# Reshaping a minibinder for a Pedobacter lipocalin-like protein

The target is a lipocalin-like domain-containing protein from Pedobacter: MKNKFLAVLLVIAAAFTACKKDKVQEPEENVLPAGKYRLIEMQQTDAAGKDSVTVKYPVSSLSLTFDQEKQTANVTGKPELLQMTGSYNVKADGSLTDAKVSTSRSVPGENDMNVAGHLTAGEKFEVKGGTIIIHAKNKGYLVFSMQK

The starting design is a helical minibinder of 94 residues: SEAEEIFQLGVEFLRKQLAELQRVYRKAQRLDTDAAVEELKRKKVSLANMFDNNTTAHPGLAASSPEFQQLLREHQALLKKIAEYREAYARRRQ

Predicted starting complex, target first:
């Protein structure tokens, strides 16, 4: 029952966000995680197989946010050297659709192209404590941790 | 076009990464240590993902590029050598 009517109401509520009051009284909609999340880990799995490898990001400026009104997930920043952006439409079951990923033309760091590839293949997310996990079809996953 | 430029940058990057995987493979054969084999695994997985990313992002350009298709063949040949080495390594360490 989350139809075009609910989407219209969410758009109206976005217009009021500048008032610091999130109060449009609407029917319950799929509640998305609040806050900003920073990439801390990528797990890679090769397509032939059997190997998986973990890349850790103790410092990274790639961040994930959700837009409750538009029901989108948005990624921007640099895992290593390569500036990138990504966006998805979010479905009620946590599915991610319509992935759009862009990168700058700079020289990538060792794992930057694979982070962009994981984002492009992102097909669903899950919430696990203070983390968000984006599962990339046949590639592994990305882990984002809440940024204080 | 922008897509053709991005694809060509990807092809150049893949060529360099394939050469690096070859170097890491030879290093693993020389050193024959767990650490060197682990590095080989990391580079193998990373490069396999890069080839898949370039193909998926630019399927028409990938299919029609003789240069890219040659890199794919070289990559597959190297993967076979790596698999044989890793299997032999595992048997020696049993």
């Amino acid at each position: 029952m989350k139809n075009k009517f609910l989407a219209v109401l969410l758009v109206i509520a976005a217009a009021f966000t500048a008032c610091k009051k999130d109060k449009v009284q609407e029917p319950e909609e799929n509640v998305l995680p609040a806050g900003k999340y920073r990439l801390i880990e990528m797990q890679q799995t090769d397509a032939a197989g059997k190997d998986s490898v973990t890349v850790k990001y103790p410092v990274s400026s790639l961040s994930l946010t959700f837009d409750q009104e538009k029901q989108t997930a948005n990624v921007t920043g640099k895992p290593e050297l390569l500036q990138m952006t990504g966006s998805y439409n979010v479905k009620a079951d946590g599915s991610l659709t319509d992935a759009k990923v862009s990168t700058s033309r700079s020289v990538p760091g060792e794992n930057d192209m694979n982070v962009a590839g994981h984002l492009t293949a992102g097909e669903k997310f899950e919430v696990k404590g203070g983390t968000i996990i984006i599962h990339a079809k046949n590639k592994g996953y990305l882990v984002f941790s809440m940024q204080k | 076009s922008e897509a053709e430029e991005i694809f060509q940058l990807g092809v150049e990057f893949l060529r360099k990464q394939l050469a690096e995987l070859q170097r890491v493979y030879r290093k693993a054969q020389r050193l024959d240590t767990d650490a060197a084999v682990e590095e080989l695994k990391r580079k193998k997985v990373s490069l396999a993902n890069m080839f898949d990313n370039n193909t998926t992002a630019h399927p028409g350009l990938a299919a029609s590029s003789p240069e890219f298709q040659q890199l794919l063949r070289e990559h597959q040949a190297l993967l076979k050598k790596i698999a044989e080495y890793r299997e032999a390594y595992a048997r020696r360490r049993q």

The site spans target strands carrying Gln44 to Asp46, Asp51 to Val53 and Lys139, a loop around Arg105 to Glu110, and a helix bearing Met113 and Asn114. The binder's second helix makes most of the contacts, while its first helix reaches the loop. All structures and outcomes here come from computation, not from experiment.

## 1. Glu5→Tyr

Q: Glu5, in the binder's first helix, forms a salt bridge with target Arg105. Does Glu5→Tyr reduce the binder's affinity?

A: No, predicted affinity holds, and the starting sequence remains the working design. Tyrosine only grazes Arg105, and binder Met50 loses its backbone hydrogen bond to target Asn114. The salt bridge appears dispensable.

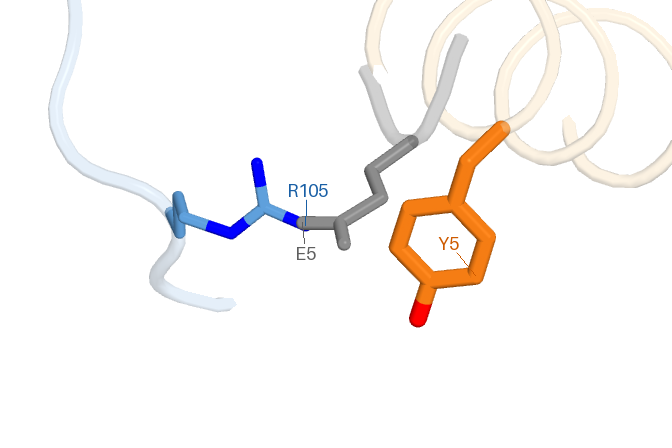
Glu5→Tyr beside target Arg105, with the old side chain gray, the new one orange and target residues blue. Here and below, any dashes link polar atoms that lie close in one sampled model; the discussion ignores those that don't recur across predictions.

## 2. Lys41→Tyr/Asn49→Trp

Q: In the second helix, Lys41 rests on target Asp51 and Val53, and Asn49 hydrogen-bonds to the backbone of target Thr45. What is your best estimate: does Lys41→Tyr/Asn49→Trp strengthen, weaken or preserve binding?

A: It weakens it, by this prediction, and the pair is dropped. Tryptophan keeps the hydrogen bond and lies against target Thr45, Asp46, Asn138 and Lys139, but tyrosine leaves Val53 and scarcely reaches Asp51. Removing a positive charge near that aspartate may cost something, though neither swap is tested alone.

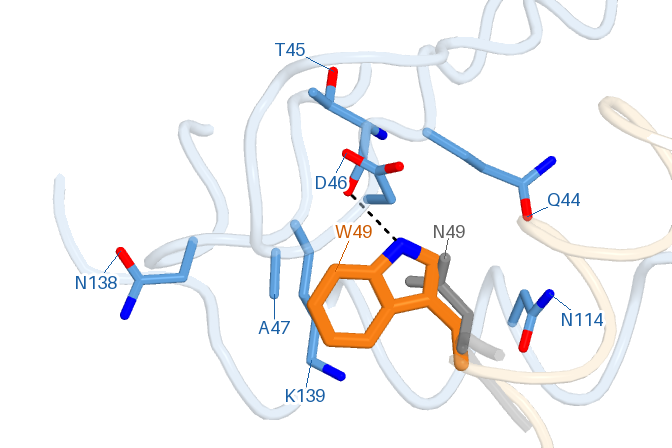
Asn49→Trp among target residues including Thr45, Asp46, Asn138 and Lys139.

## 3. Glu5→Asn

Q: Binder Glu5 still pairs with target Arg105. Where does the Glu5→Asn mutant land relative to the working design?

A: On par, as computed, so Glu5 stays. The short, neutral asparagine makes no lasting contact, binder Phe13 leaves target Pro108, and binder Met50 again loses its hydrogen bond. Two unlike replacements now suggest that this salt bridge adds little.

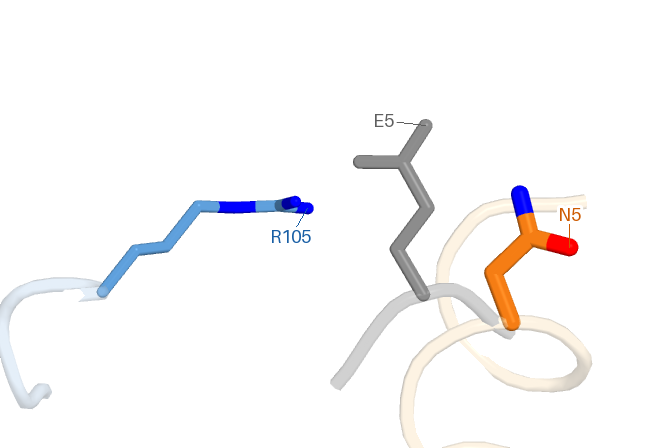
Glu5→Asn with target Arg105.

## 4. Lys41→Leu/Val45→Phe

Q: Binder Lys41 touches target Asp51 and Val53, and Val45, one turn along, nestles among target Gln44, Thr45, Asp51 and Val53. Does Lys41→Leu/Val45→Phe strengthen binding?

A: No, predicted binding gets far weaker, and the mutant is discarded. The binder cannot be placed reliably, so there are no new contacts to read. A phenyl ring may be too large for the valine's space, but the lost lysine could also matter.

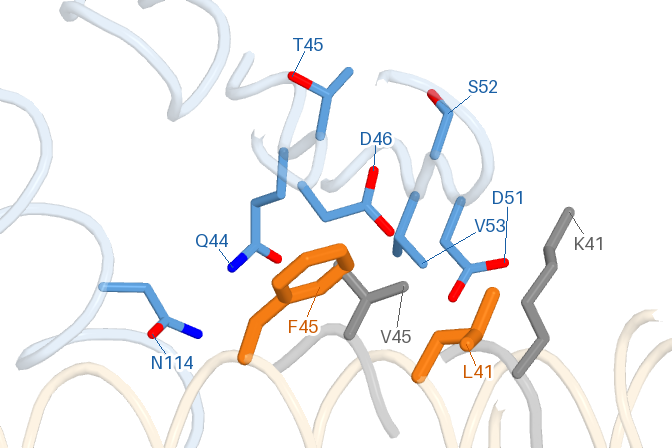
Lys41→Leu/Val45→Phe with target residues including Gln44, Thr45, Asp51 and Val53.

## 5. Ala48→His

Q: Ala48, in the second helix, has no lasting contact with the target. Does Ala48→His reduce affinity?

A: No, modelled affinity is about unchanged, and alanine stays. Histidine reaches target Asp46 and Ala47 and hydrogen-bonds to the Ala47 backbone. The cost of stripping water from these polar groups may offset the new contacts.

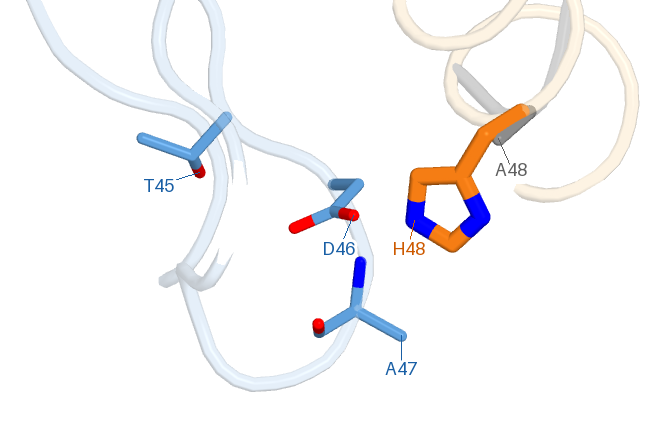
Ala48→His beside target Thr45, Asp46 and Ala47.

## 6. Lys43→Arg

Q: Lys43, in the second helix, forms a salt bridge with target Glu110. Would you expect Lys43→Arg to strengthen, weaken or preserve binding?

A: It preserves it, by this prediction, and is not carried forward. Arginine makes the same bridge, so either positive side chain seems to serve.

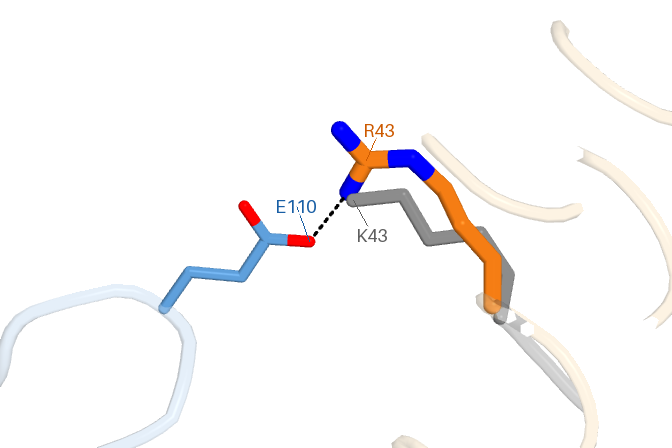
Lys43→Arg with target Glu110.

## 7. Leu14→Ile/Lys44→Arg

Q: Leu14, in the first helix, has no regular target partner, while Lys44, in the second, bridges target Asp46 and Asp51. Where does Leu14→Ile/Lys44→Arg land relative to the working design?

A: Above it in the predictions, and this mutant becomes the working design. Ile14 meets target Met113, and Arg44 keeps both salt bridges. Binder Leu9 and Phe13 gain contacts with target Arg105 and Glu110 respectively, while binder Val45 loses target Asp51. Arginine's broad charged group may span the two aspartates better, or the added nonpolar contact may help; the credit cannot be divided.

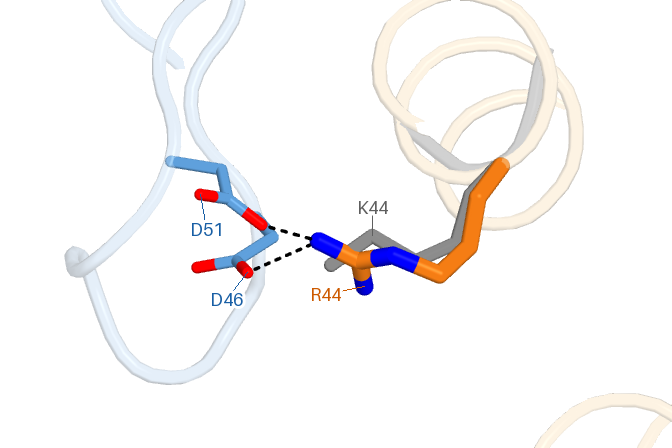
Lys44→Arg with target Asp46 and Asp51.

## 8. Val45→Trp

Q: Binder Val45 now sits against target Gln44, Thr45, Asp46 and Val53. Does Val45→Trp strengthen binding?

A: No, computed binding is far weaker, so valine stays. No dependable bound arrangement emerges. Together with the earlier phenylalanine mutant, this single swap suggests that the target strands leave no room for an aromatic ring here.

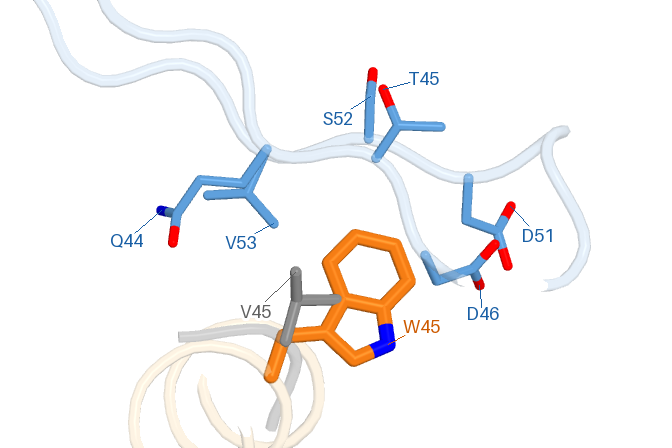
Val45→Trp among target residues including Gln44, Thr45, Asp46 and Val53.

## 9. Glu2→Tyr/Asp52→Phe

Q: Glu2, in the first helix, leans on target Arg105, and Asp52, in the second, forms a salt bridge with target Lys139. Does Glu2→Tyr/Asp52→Phe reduce affinity?

A: No, predicted affinity stays level, and neither swap is kept. Tyr2 still touches Arg105 and hydrogen-bonds to the backbone of target Thr103. Phe52 lies against Lys139, while binder Val45 loses target Thr45. Gains and losses may simply cancel.

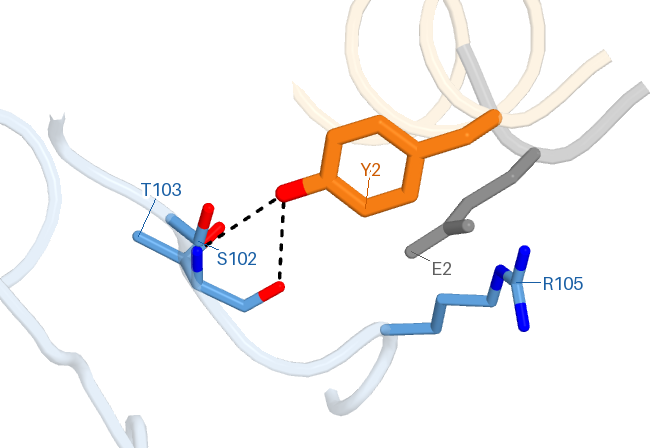
Glu2→Tyr near target Ser102, Thr103 and Arg105.

## 10. Lys27→Arg

Q: Lys27, in the first helix, does not engage the target. By your estimate, does Lys27→Arg strengthen, weaken or preserve binding?

A: It preserves it, as modelled, and lysine stays. Arginine keeps the charge and is equally out of reach, which probably explains the result.

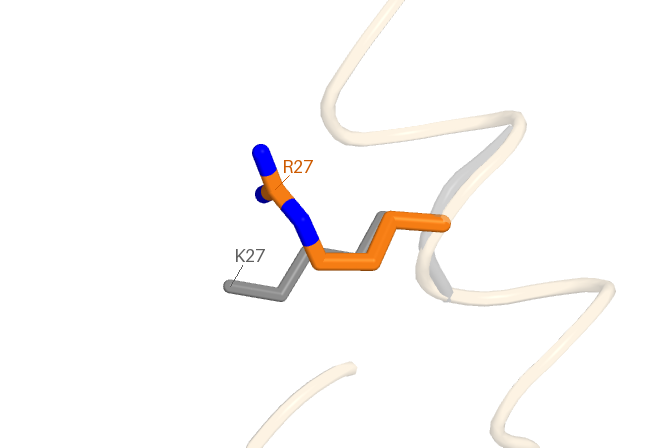
Lys27→Arg, with no target residue near enough to draw.

## 11. Val11→Phe

Q: Val11, also in the first helix, lacks a target partner. Where does Val11→Phe land against the working design?

A: On par in the predictions, so it is set aside. The larger ring finds no partner either, and extra nonpolar surface presumably offers little unless it meets the target.

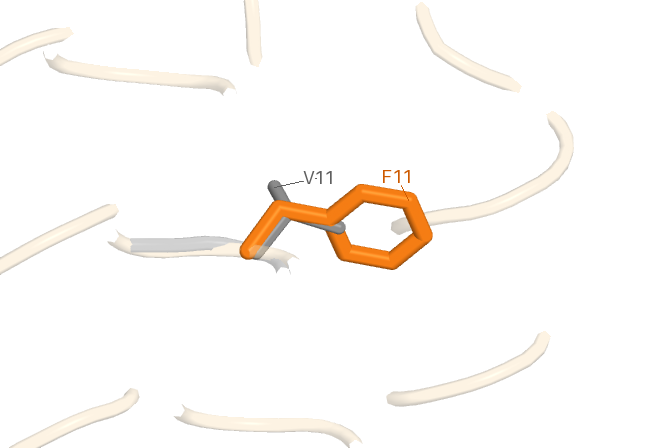
Val11→Phe, with no target residue within drawing range.

## 12. Glu2→Trp

Q: Binder Glu2 lies against target Arg105. Does Glu2→Trp strengthen binding?

A: No, predicted binding stays about the same, and Glu2 remains. Tryptophan also rests on Arg105. Aromatic rings can pair well with arginine, but so can a negative charge, and the trade seems even.

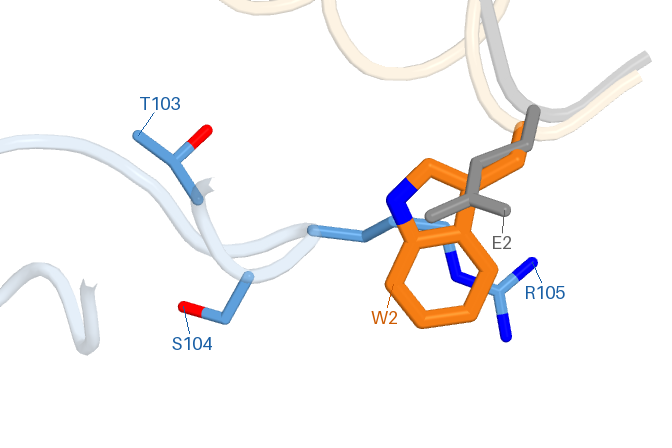
Glu2→Trp beside target Thr103, Ser104 and Arg105.

## 13. Phe13→Ala

Q: Phe13, in the first helix, touches target Pro108, Gly109, Glu110 and Met113. Does Phe13→Ala reduce affinity?

A: No, it raises predicted affinity, and the swap joins the working design. Alanine touches only Pro108, while binder Leu9 gains target Val107. Binder Val45 and Asn49 both lose their contacts with target Thr45. These changes do not readily explain the gain; perhaps the ring crowds the loop and a methyl group lets the helix settle.

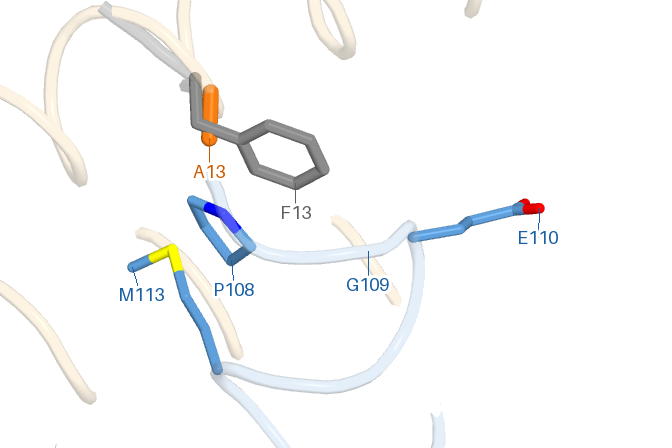
Phe13→Ala with target Pro108, Gly109, Glu110 and Met113.

## 14. Asn54→Leu

Q: Asn54, in the second helix, rests on target Met113. What would you estimate for Asn54→Leu: stronger, weaker or preserved binding?

A: Preserved, by this prediction, so asparagine stays. Leucine also meets Met113, and binder Val45 and Asn49 regain target Thr45. A nonpolar neighbour should suit methionine, yet it brings no evident benefit.

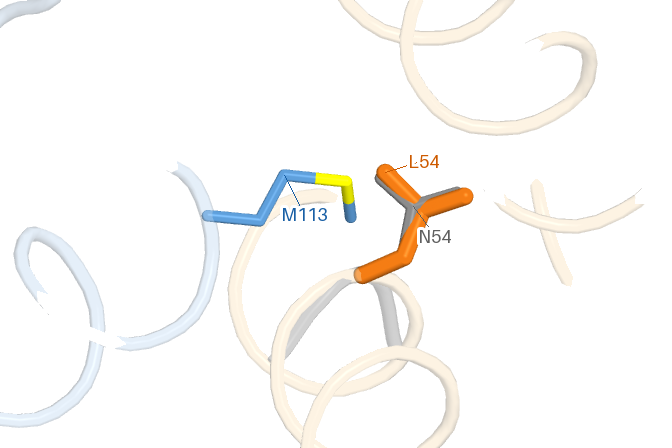
Asn54→Leu beside target Met113.

## 15. Leu9→Ala/Asp52→Ile

Q: Leu9, in the first helix, lies along target Arg105, Ser106 and Val107, and binder Asp52 pairs with target Lys139. Where does Leu9→Ala/Asp52→Ile land relative to the working design?

A: On par, as computed, and the pair is not kept. Both new side chains only brush the target, and binder Asn53 loses its hydrogen bond to the backbone of target Met113. In possible compensation, binder Gln17 and Lys43 settle against target Glu110, and binder Ser46 hydrogen-bonds to target Asn111.

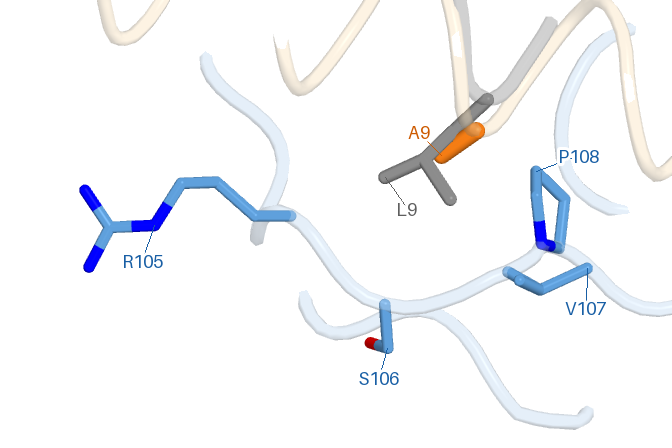
Leu9→Ala with target Arg105, Ser106, Val107 and Pro108.

## 16. Gln22→Arg/Glu84→Arg

Q: Neither Gln22, in the first helix, nor Glu84, in the fourth, holds a target contact. Does Gln22→Arg/Glu84→Arg strengthen binding?

A: No, modelled binding is much the same, and the working design stands. Neither arginine engages the target, although binder Val45 and Asn49 recover target Thr45. The added charge is probably too distant to matter.

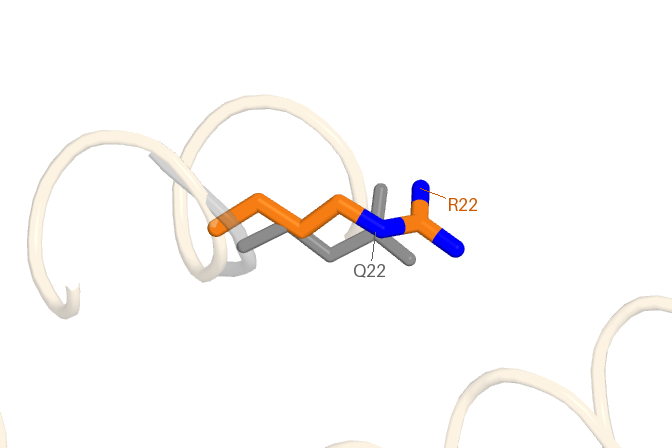
Gln22→Arg, with no target residue close enough to show.

## What the target wants

The best design carries Phe13→Ala/Leu14→Ile/Lys44→Arg and is predicted to bind far better than the start: SEAEEIFQLGVEAIRKQLAELQRVYRKAQRLDTDAAVEELKRKRVSLANMFDNNTTAHPGLAASSPEFQQLLREHQALLKKIAEYREAYARRRQ

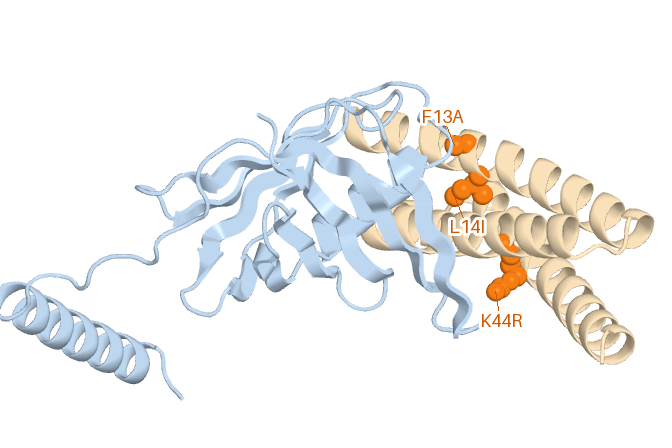
The final complex, with the target pale blue, the binder pale orange and the changed side chains as orange spheres.

The predictions favor an interface built on the binder's second helix. Position 45 suits a compact side chain such as valine, with positive charges nearby: Arg44 bridges target Asp46 and Asp51, while Lys41 and the fourth helix's Arg86 also meet Asp51. Either lysine or arginine at 43 serves target Glu110. Binder Ser46, Met50 and Asn53 hydrogen-bond to target Asn114, though no mutant tests them.

On the first helix, the predictions favor alanine over phenylalanine at 13. Ile14 and Arg44 are supported only as a pair, and Ile14 has no lasting target contact in the final complex. Binder positions 2, 5, 9, 48, 52 and 54 tolerate the swaps tried, and changes away from the interface bring nothing. Above all, the predictions argue against aromatic bulk at 45, and also against combining tyrosine at 41 with tryptophan at 49.